Interviewer: This site mixes charged and greasy side chains across helices and strands, so a binder must cover hydrocarbon without stranding a charge away from water. The target is a BEN domain-containing protein from the spider Araneus ventricosus.

Its sequence is: MELAPGIFIKKDQWLKIASSKTMTVSRLTRNLAVSLWGSETLKGRCVTGTACRRFKKNGIEAKRALTPIKVDAVQNGLRFWLSEHQKKEEQEVLKLASTSTVMKMLSDKIMDLSKQQKNNL

The starting nanobody is: QVQLQESGGGLVQAGGSLRLSCAASGSLYRFSSMGWYRQAPGKQRELVAVIFNRSTEYADSVKGRFTISRDNAKNTVYLQMDSLRPEDTAVYYCNAVKFSLDRESYWGQGTQVTVSS

Computed backbone of the complex, before any changes:
């Protein structure tokens, strides 16, 4: 299954996600982020803008922003799941998988990985 | 079930500009990408530009001259073509790729662009 050009997830992996009764927008976003980047790579990234610059200013090696096409893959996966598996209407899909919502959840996942207690999946 | 309608093609002198439009019959959020391809007589169809949610890519031959953009409220993708050259003469096709378990690709009927010297 191609979530974005050159960015794939196995069809059977996706179908397991779609059949999960406890899957949420937040859990799906976090699972996709780990699948697309990996936990160690995510720890070294920032979402955008000012946060990336602050790490550079503090003498910490500059953090790279999340790869835009992989962010697209996360957002596309959420939109597909909401519309095709959760049967949400278009306006609700656009709201629940908005750019600001996706970026917030990705930022929260990156911060949570710094705590290490959340690496037990 | 998705229809793509191109417009804005025509005849233009070298150095001129055109803006192509591609109106989709539905919301753009269902597509992983939208883009423009072109086919000159006797040549294979080639990628011109593609737009994703957060990035764009261009063929080397059009970089700096062409700009792809989209308006989600109008369900429309644009190709601004500046500094046109005779070698840009082709039929330009809109393309959209939908998310699905199997890849689904949609094409417009094409719009002719002719650049005279």
């Amino acid at each position: 299954m191609e979530l974005a050009p050159g960015i794939f997830i196995k069809k059977d992996q996706w179908l397991k996600i779609a059949s999960s009764k406890t899957m949420t927008v937040s859990r799906l976003t976090r699972n996709l982020a780990v699948s697309l980047w990996g936990s160690e790579t995510l720890k070294g990234r920032c979402v955008t803008g000012t946060a990336c610059r602050r790490f550079k200013k503090n003498g910490i090696e500059a953090k790279r922003a999340l790869t835009p096409i992989k962010v697209d893959a996360v957002q596309n996966g959420l939109r597909f799941w909401l519309s095709e598996h959760q049967k949400k209407e278009e306006q609700e899909v656009l709201k629940l998988a908005s750019t600001s919502t996706v970026m917030k959840m990705l930022s929260d996942k990156i911060m949570d990985l710094s705590k290490q207690q959340k690496n037990n999946l | 079930q998705v229809q793509l309608q191109e417009s804005g093609g025509g005849l233009v002198q070298a150095g001129g500009s055109l803006r192509l439009s591609c109106a989709a019959s539905g919301s753009l959020y269902r597509f992983s990408s939208m883009g423009w391809y072109r086919q000159a007589p006797g040549k294979q169809r080639e990628l011109v530009a593609v737009i994703f949610n957060r990035s764009t890519e261009y063929a080397d031959s059009v970089k700096g001259r062409f700009t792809i953009s989209r308006d989600n409220a109008k369900n429309t993708v644009y190709l601004q073509m500046d500094s046109l050259r005779p070698e840009d003469t082709a039929v330009y096709y809109c393309n959209a790729v939908k998310f699905s378990l199997d890849r689904e690709s949609y094409w417009g009927q094409g719009t002719q662009v002719t650049v005279s010297s």

How should I read the results?

Designer: All structures and binding effects here come from computer prediction, not laboratory measurement. Numbering runs sequentially along each chain, without an antibody scheme. Replacements are always in the binder, and each design is compared with the template, the best design so far.

Interviewer: In CDR1, S27 hydrogen-bonds to target E90, and Y29 rests against target R79, E90, V93 and L94. What do S to T at position 27 and Y to N at position 29 do to affinity?

Designer: They lower it, by prediction, and no reliable pose emerges. Asparagine probably cannot cover the helical surface as the ring does, though threonine may contribute.

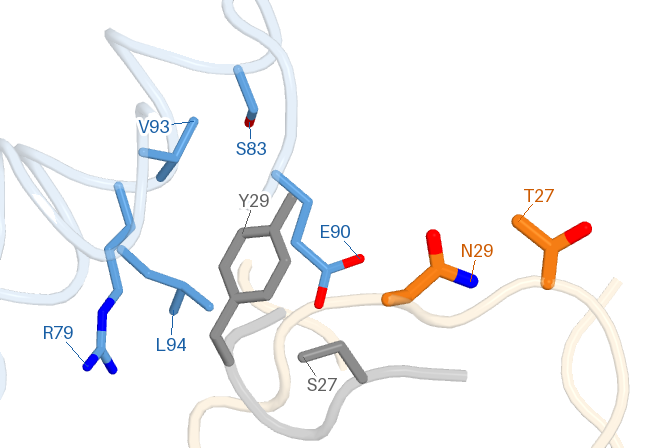
S27T and Y29N, overlaid on the template's pose near target R79, E90, V93 and L94, with old side chains gray, new ones orange and target residues blue. In every panel, a dashed line is a polar contact in that particular model; the text follows the consensus of the predictions, so the two can differ.

Interviewer: In CDR3, L101 touches target M1 and hydrogen-bonds through its backbone to target K11, which forms a salt bridge with binder D102. Is binding preserved, improved or reduced by L to S at position 101 with D to L at position 102?

Designer: Predicted binding is reduced, and the docking is uncertain. Losing either the greasy contact or the charge pair could explain it.

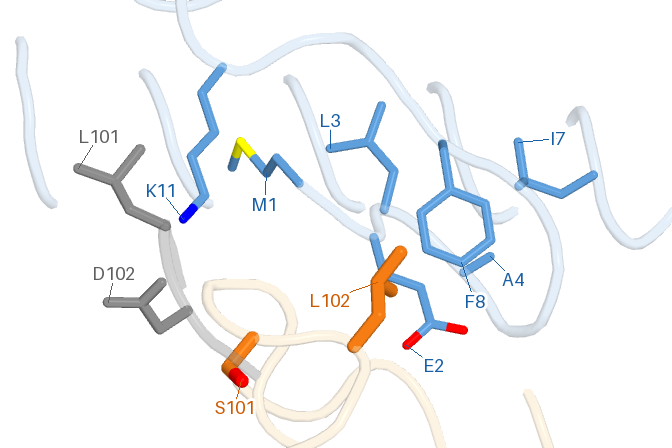
L101S and D102L, overlaid on the template's pose near target M1 and K11.

Interviewer: Binder S100 only grazes target M1 and F80. Would S to Q at position 100 make a stronger or weaker candidate?

Designer: Weaker, the prediction suggests, with no dependable pose. Such light contacts explain little, though the loop may lack room for a longer side chain.

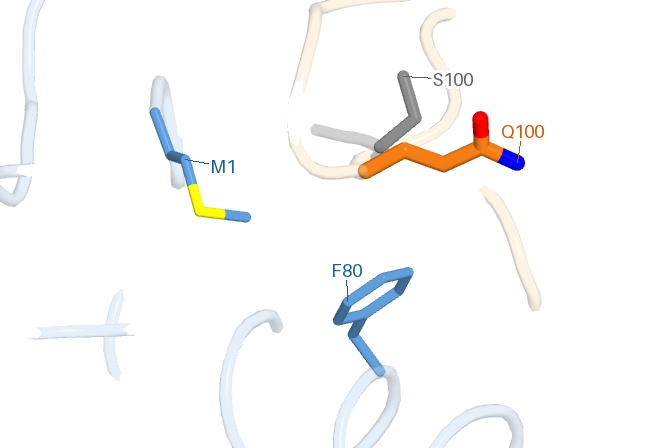
S100Q beside target M1 and F80.

Interviewer: Binder S27 bonds to target E90. In CDR2, R54 touches target V71, pairs with D72 and hydrogen-bonds to Q75. If I introduce S to M at position 27 and R to L at position 54, does binding go down?

Designer: Yes, predicted binding drops, and the placement is unclear. Both replacements take polar partners from acidic target residues, which may be the cost.

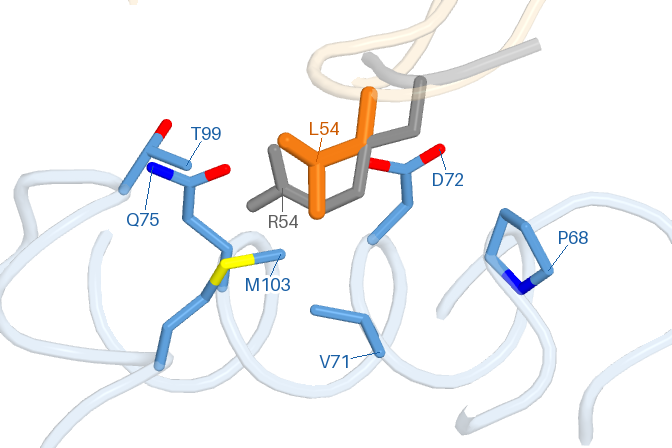
R54L near target V71, D72 and Q75.

Interviewer: Is L to W at position 101, where leucine meets target M1 and K11, likely to be harmful?

Designer: No, it is predicted to help. Tryptophan lies against target M1, I9, K10, K11, W14 and F80. Its broad ring probably buries more hydrophobic surface, including the hydrocarbon stems of the lysines, outweighing some lost CDR2 contacts with target I69 and D72. This becomes the template.

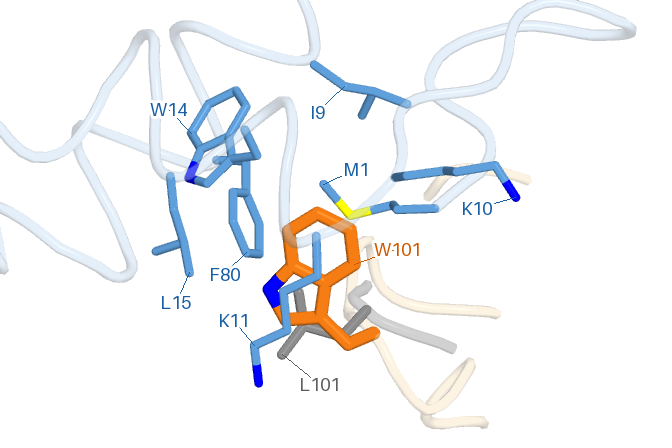
L101W among target M1, I9, K10, K11, W14 and F80.

Interviewer: Binder W101 fills that patch, and S27 now touches target E90 and bonds to it through the backbone. Does S to G at position 27 with W to I at position 101 retain, exceed or fall short of the template's binding?

Designer: It falls far short in the prediction, without a credible pose. Isoleucine offers less surface and glycine may loosen CDR1, but their effects cannot be separated.

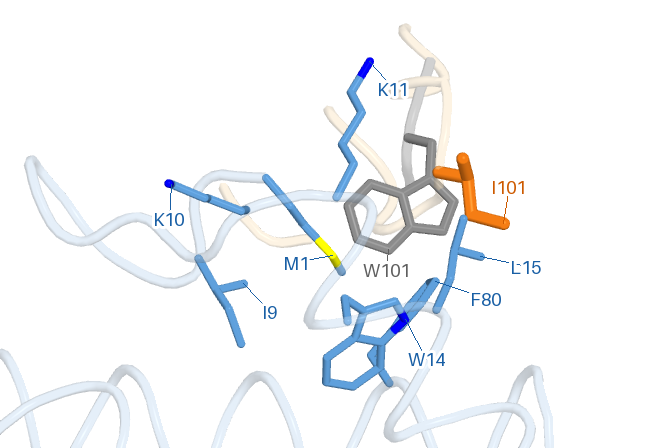
W101I near target M1, I9, W14 and F80.

Interviewer: Binder S32 brushes target E2, while R103 now has no lasting contact. What do S to Y at position 32 and R to I at position 103 do to affinity?

Designer: Predicted affinity falls sharply, and the binder finds no settled position. The old contacts do not explain this, though tyrosine might crowd the target's first strand.

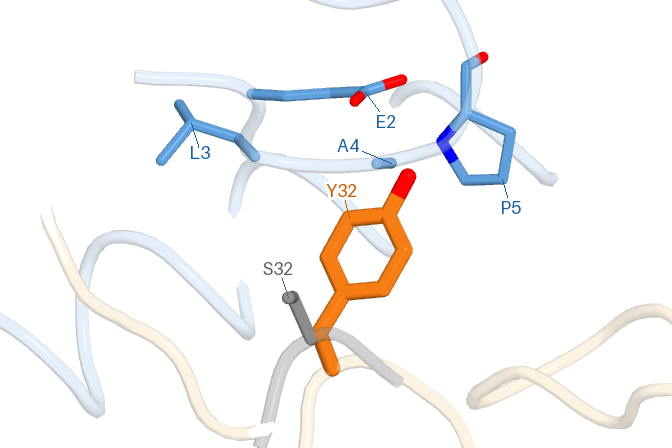
S32Y beside target E2, L3, A4 and P5.

Interviewer: Binder R54 forms a salt bridge with target D72, and R103 remains free. How does binding fare with R to W at position 54 and R to M at position 103?

Designer: It is greatly reduced in the prediction, with no trustworthy pose. Removing two positive charges may suit this acidic surface poorly.

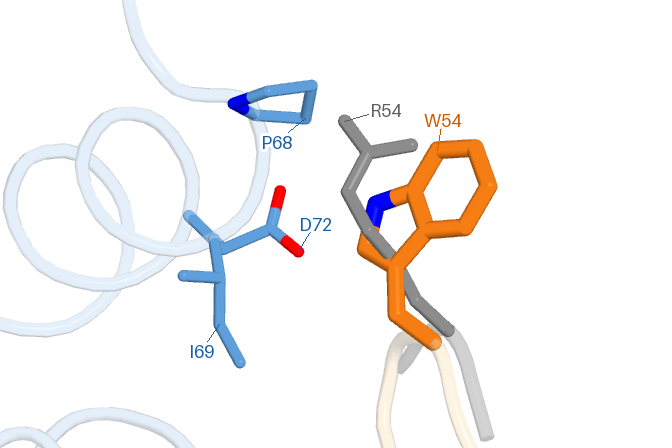
R54W, overlaid on the template's pose near target P68, I69 and D72.

Interviewer: Binder F52 sits on target P5, and F99 on target L3 and N76. Would F to W at position 52 with F to L at position 99 be stronger or weaker?

Designer: Much stronger, the prediction suggests. W52 spans target P5, I69 and D72, hydrogen-bonding to D72, while L99 keeps the old contacts. Binder S32 and S33 also settle against target E2, L3 and P5. Tryptophan's ring NH and a smaller residue at 99 may together allow closer seating. Both enter the template.

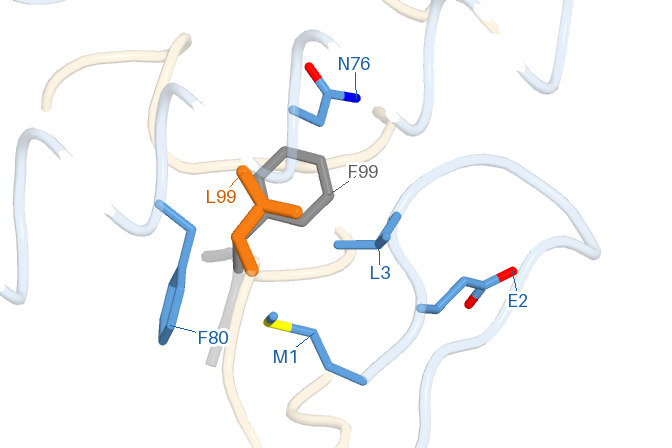
F99L near target L3, N76 and F80.

Interviewer: Binder S32 now touches target L3 and bonds to the backbone of E2, while W52 bridges target P5, I69 and D72. With S to D at position 32 and W to D at position 52, does binding go down?

Designer: Yes, predicted binding drops steeply, leaving no convincing pose. The new carboxylates probably face repulsion from target E2 and D72, and the ring's packing is gone.

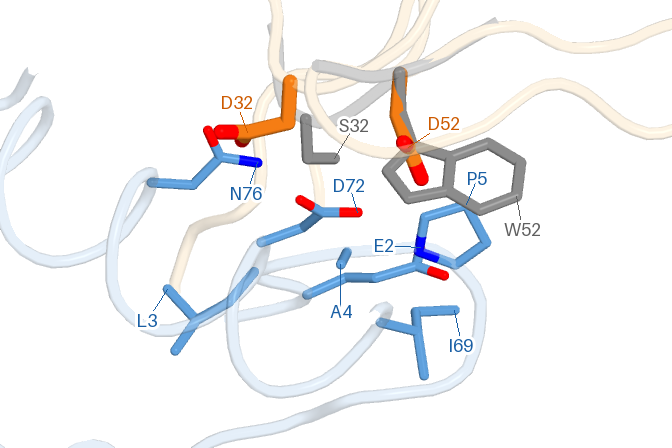
S32D and W52D, overlaid on the template's pose near target E2, P5, I69 and D72.

Interviewer: Binder L99 contacts target L3 and N76, and S100 skims target M1 and F80. Are L to I at position 99 and S to G at position 100 likely to be harmful?

Designer: No, they are predicted to be neutral. I99 meets target M1, N76 and F80, and G100 stays peripheral. Binder S32 loses its hydrogen bond and W101 some packing, so gains and losses may cancel. The template stands.

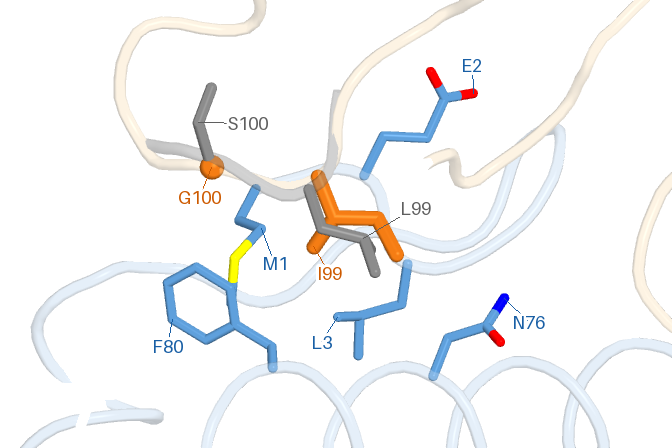
L99I and S100G near target M1, L3, N76 and F80.

Interviewer: Binder S32 meets target E2 and L3, and S55 hydrogen-bonds to target D72. How does S to A at position 32 with S to R at position 55 compare with the template?

Designer: It exceeds the template's predicted binding. A32 gives up the hydrogen bond but stays on target L3. R55 lies against target P68 and forms a salt bridge with D72, and binder V97 reaches target E2. The charge pair plausibly helps, though it is not isolated. Both replacements carry forward.

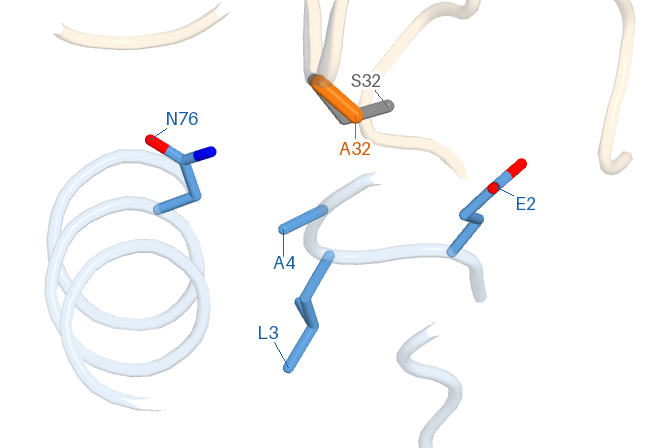
S32A beside target E2, L3 and A4.

Interviewer: Binder R54 now only grazes target T99, while binder L99 rests on target L3 and N76. What do R to Q at position 54 and L to S at position 99 do to affinity?

Designer: They lower it greatly, by prediction. Q54 stays marginal, and S99 trades packing for a hydrogen bond to the backbone of target E2. CDR1 contacts rearrange, breaking the salt bridge between binder R30 and target E84. Lost hydrophobic cover at 99 is a plausible cause.

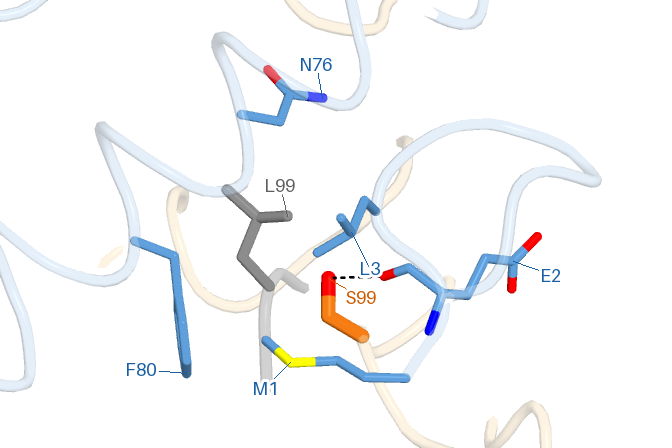
L99S near target E2, L3 and N76.

Interviewer: Binder Y29 covers target R79, E90, V93 and L94, and R30 pairs with target E84. Is binding preserved with Y to H at position 29 and R to L at position 30?

Designer: Predicted binding is reduced. H29 makes no stable contact, L30 takes over target R79 and V93, and the binder shifts, losing packing on target L3, P5 and I69. Leucine seems an incomplete substitute for the ring and charge pair.

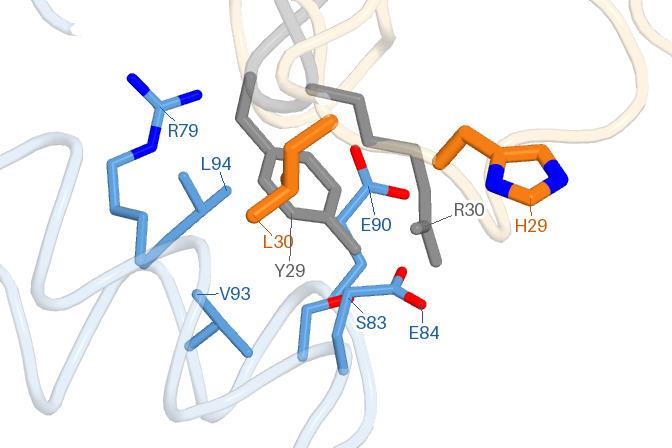
Y29H and R30L near target R79, E84, E90 and V93.

Interviewer: Binder R30 has that salt bridge, and R103 lightly touches target M1 and F8. Would R to N at position 30 with R to K at position 103 be stronger or weaker?

Designer: Neither; the prediction is about equivalent. Neither new residue holds a contact, and binder Y29 and W101 lose some packing while R54 gains some. The bridge to target E84 appears dispensable, so the template stays.

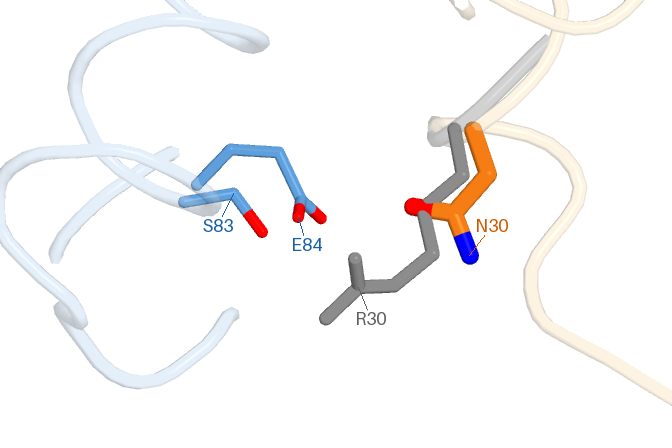
R30N beside target S83 and E84.

Interviewer: Binder L99 lies on target L3 and N76, and W101 on the patch around target W14. With L to I at position 99 and W to L at position 101, does binding go down?

Designer: No, predicted binding holds steady. I99 contacts target N76 and F80, and L101 contacts target K11, W14 and L15. Binder D102 and R103 regain salt bridges with target K11 and E2, perhaps compensating for the smaller side chain. The template is unchanged.

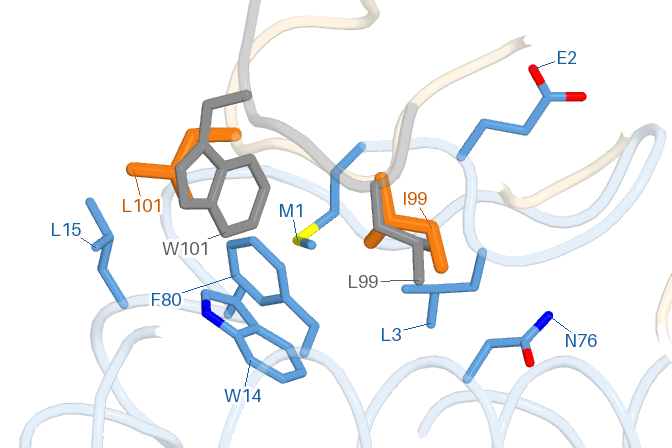
L99I and W101L near target W14, L15, N76 and F80.

Interviewer: Binder R55 engages target P68 and D72, with W101 in its usual patch. Are R to L at position 55 and W to L at position 101 likely to be harmful?

Designer: Yes, they are predicted to be very harmful. L55 touches target P68 and I69, and L101 touches target W14 and F80. Target D72 loses both the salt bridge and its hydrogen bond from binder W52. Since L101 is tolerated alongside I99, I suspect the missing arginine, though the backgrounds differ.

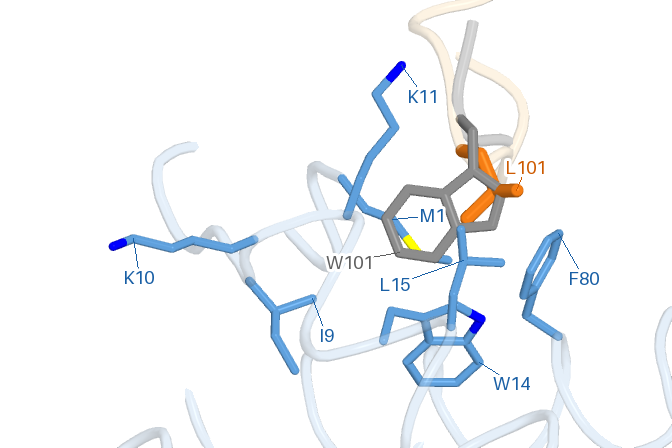
W101L near target W14 and F80.

Interviewer: Binder R30 pairs with target E84, and L99 touches target L3 and N76. Does R to F at position 30 with L to Y at position 99 match the template?

Designer: It falls far short of the template's predicted binding. F30 reaches target S83, E90 and V93, and Y99 meets target E2, L3 and N76. However, binder A32, S33 and W52 lose packing on target L3, P5 and I69. The added bulk may prop the interface open.

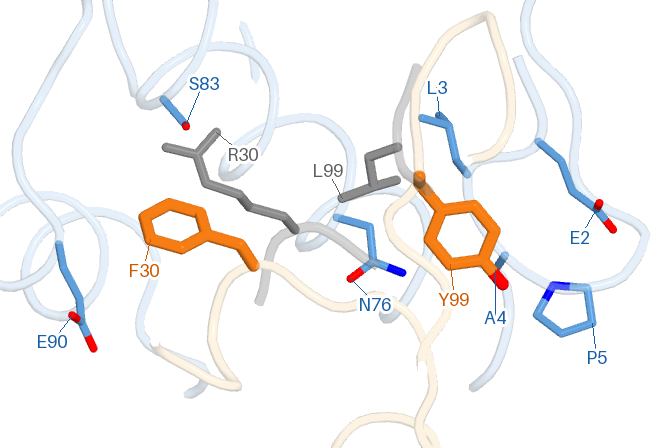
R30F and L99Y near target L3, N76, S83 and E90.

Interviewer: Binder F31 scarcely touches target N76, while W101 reaches from target M1 to F80. What do F to N at position 31 and W to Y at position 101 do to affinity?

Designer: They lower predicted affinity sharply, with no reliable pose. Tyrosine may fit the patch poorly, or F31 may support the shape of CDR1.

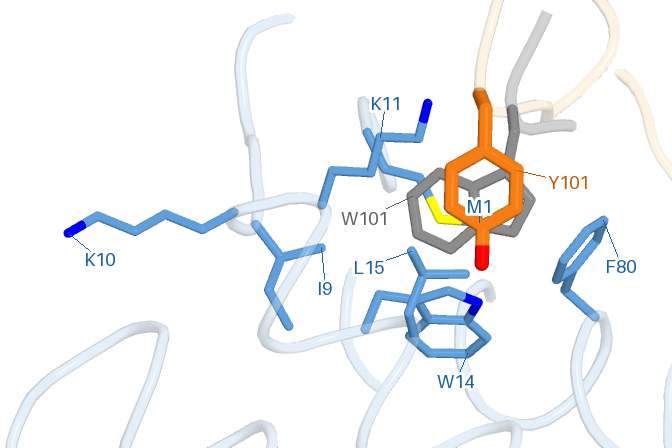
W101Y among target M1, I9, K11, W14 and F80.

Interviewer: Which design is best overall?

Designer: The template carrying A32, W52, R55, L99 and W101. Its modelled interface is confident, and its predicted binding far exceeds the starting design's.

Its sequence is: QVQLQESGGGLVQAGGSLRLSCAASGSLYRFASMGWYRQAPGKQRELVAVIWNRRTEYADSVKGRFTISRDNAKNTVYLQMDSLRPEDTAVYYCNAVKLSWDRESYWGQGTQVTVSS

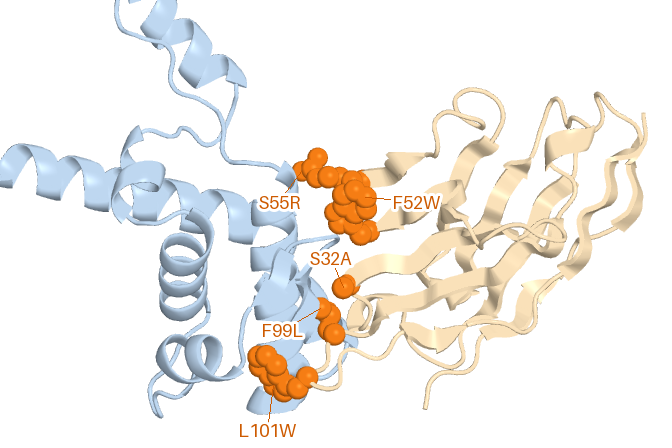
The final complex, with the target pale blue, the binder pale orange and side chains that differ from the start as orange spheres.

Interviewer: What does this target want from a binder?

Designer: The predictions favor a broad hydrophobe at binder position 101, against target M1, I9, W14 and F80. Tryptophan is the only replacement shown to help by itself, although leucine can keep pace alongside I99. Position 99 suits leucine or isoleucine near target N76, and position 32 a small side chain beside target L3.

Around target D72, they favor hydrogen-bond donors and positive charge, supplied by binder W52, N53 and R55, with the ring also covering target P5 and I69. Binder Y29 is worth keeping against target R79, V93 and L94, as is S27 beside target E90. The charge at binder position 30 looks optional.

They disfavor glutamine at binder position 100. With less certainty, because those replacements come in pairs, they also disfavor acids at 32 and 52, tyrosine at 32, serine or tyrosine at 99, and losing the arginine at 54 or 55.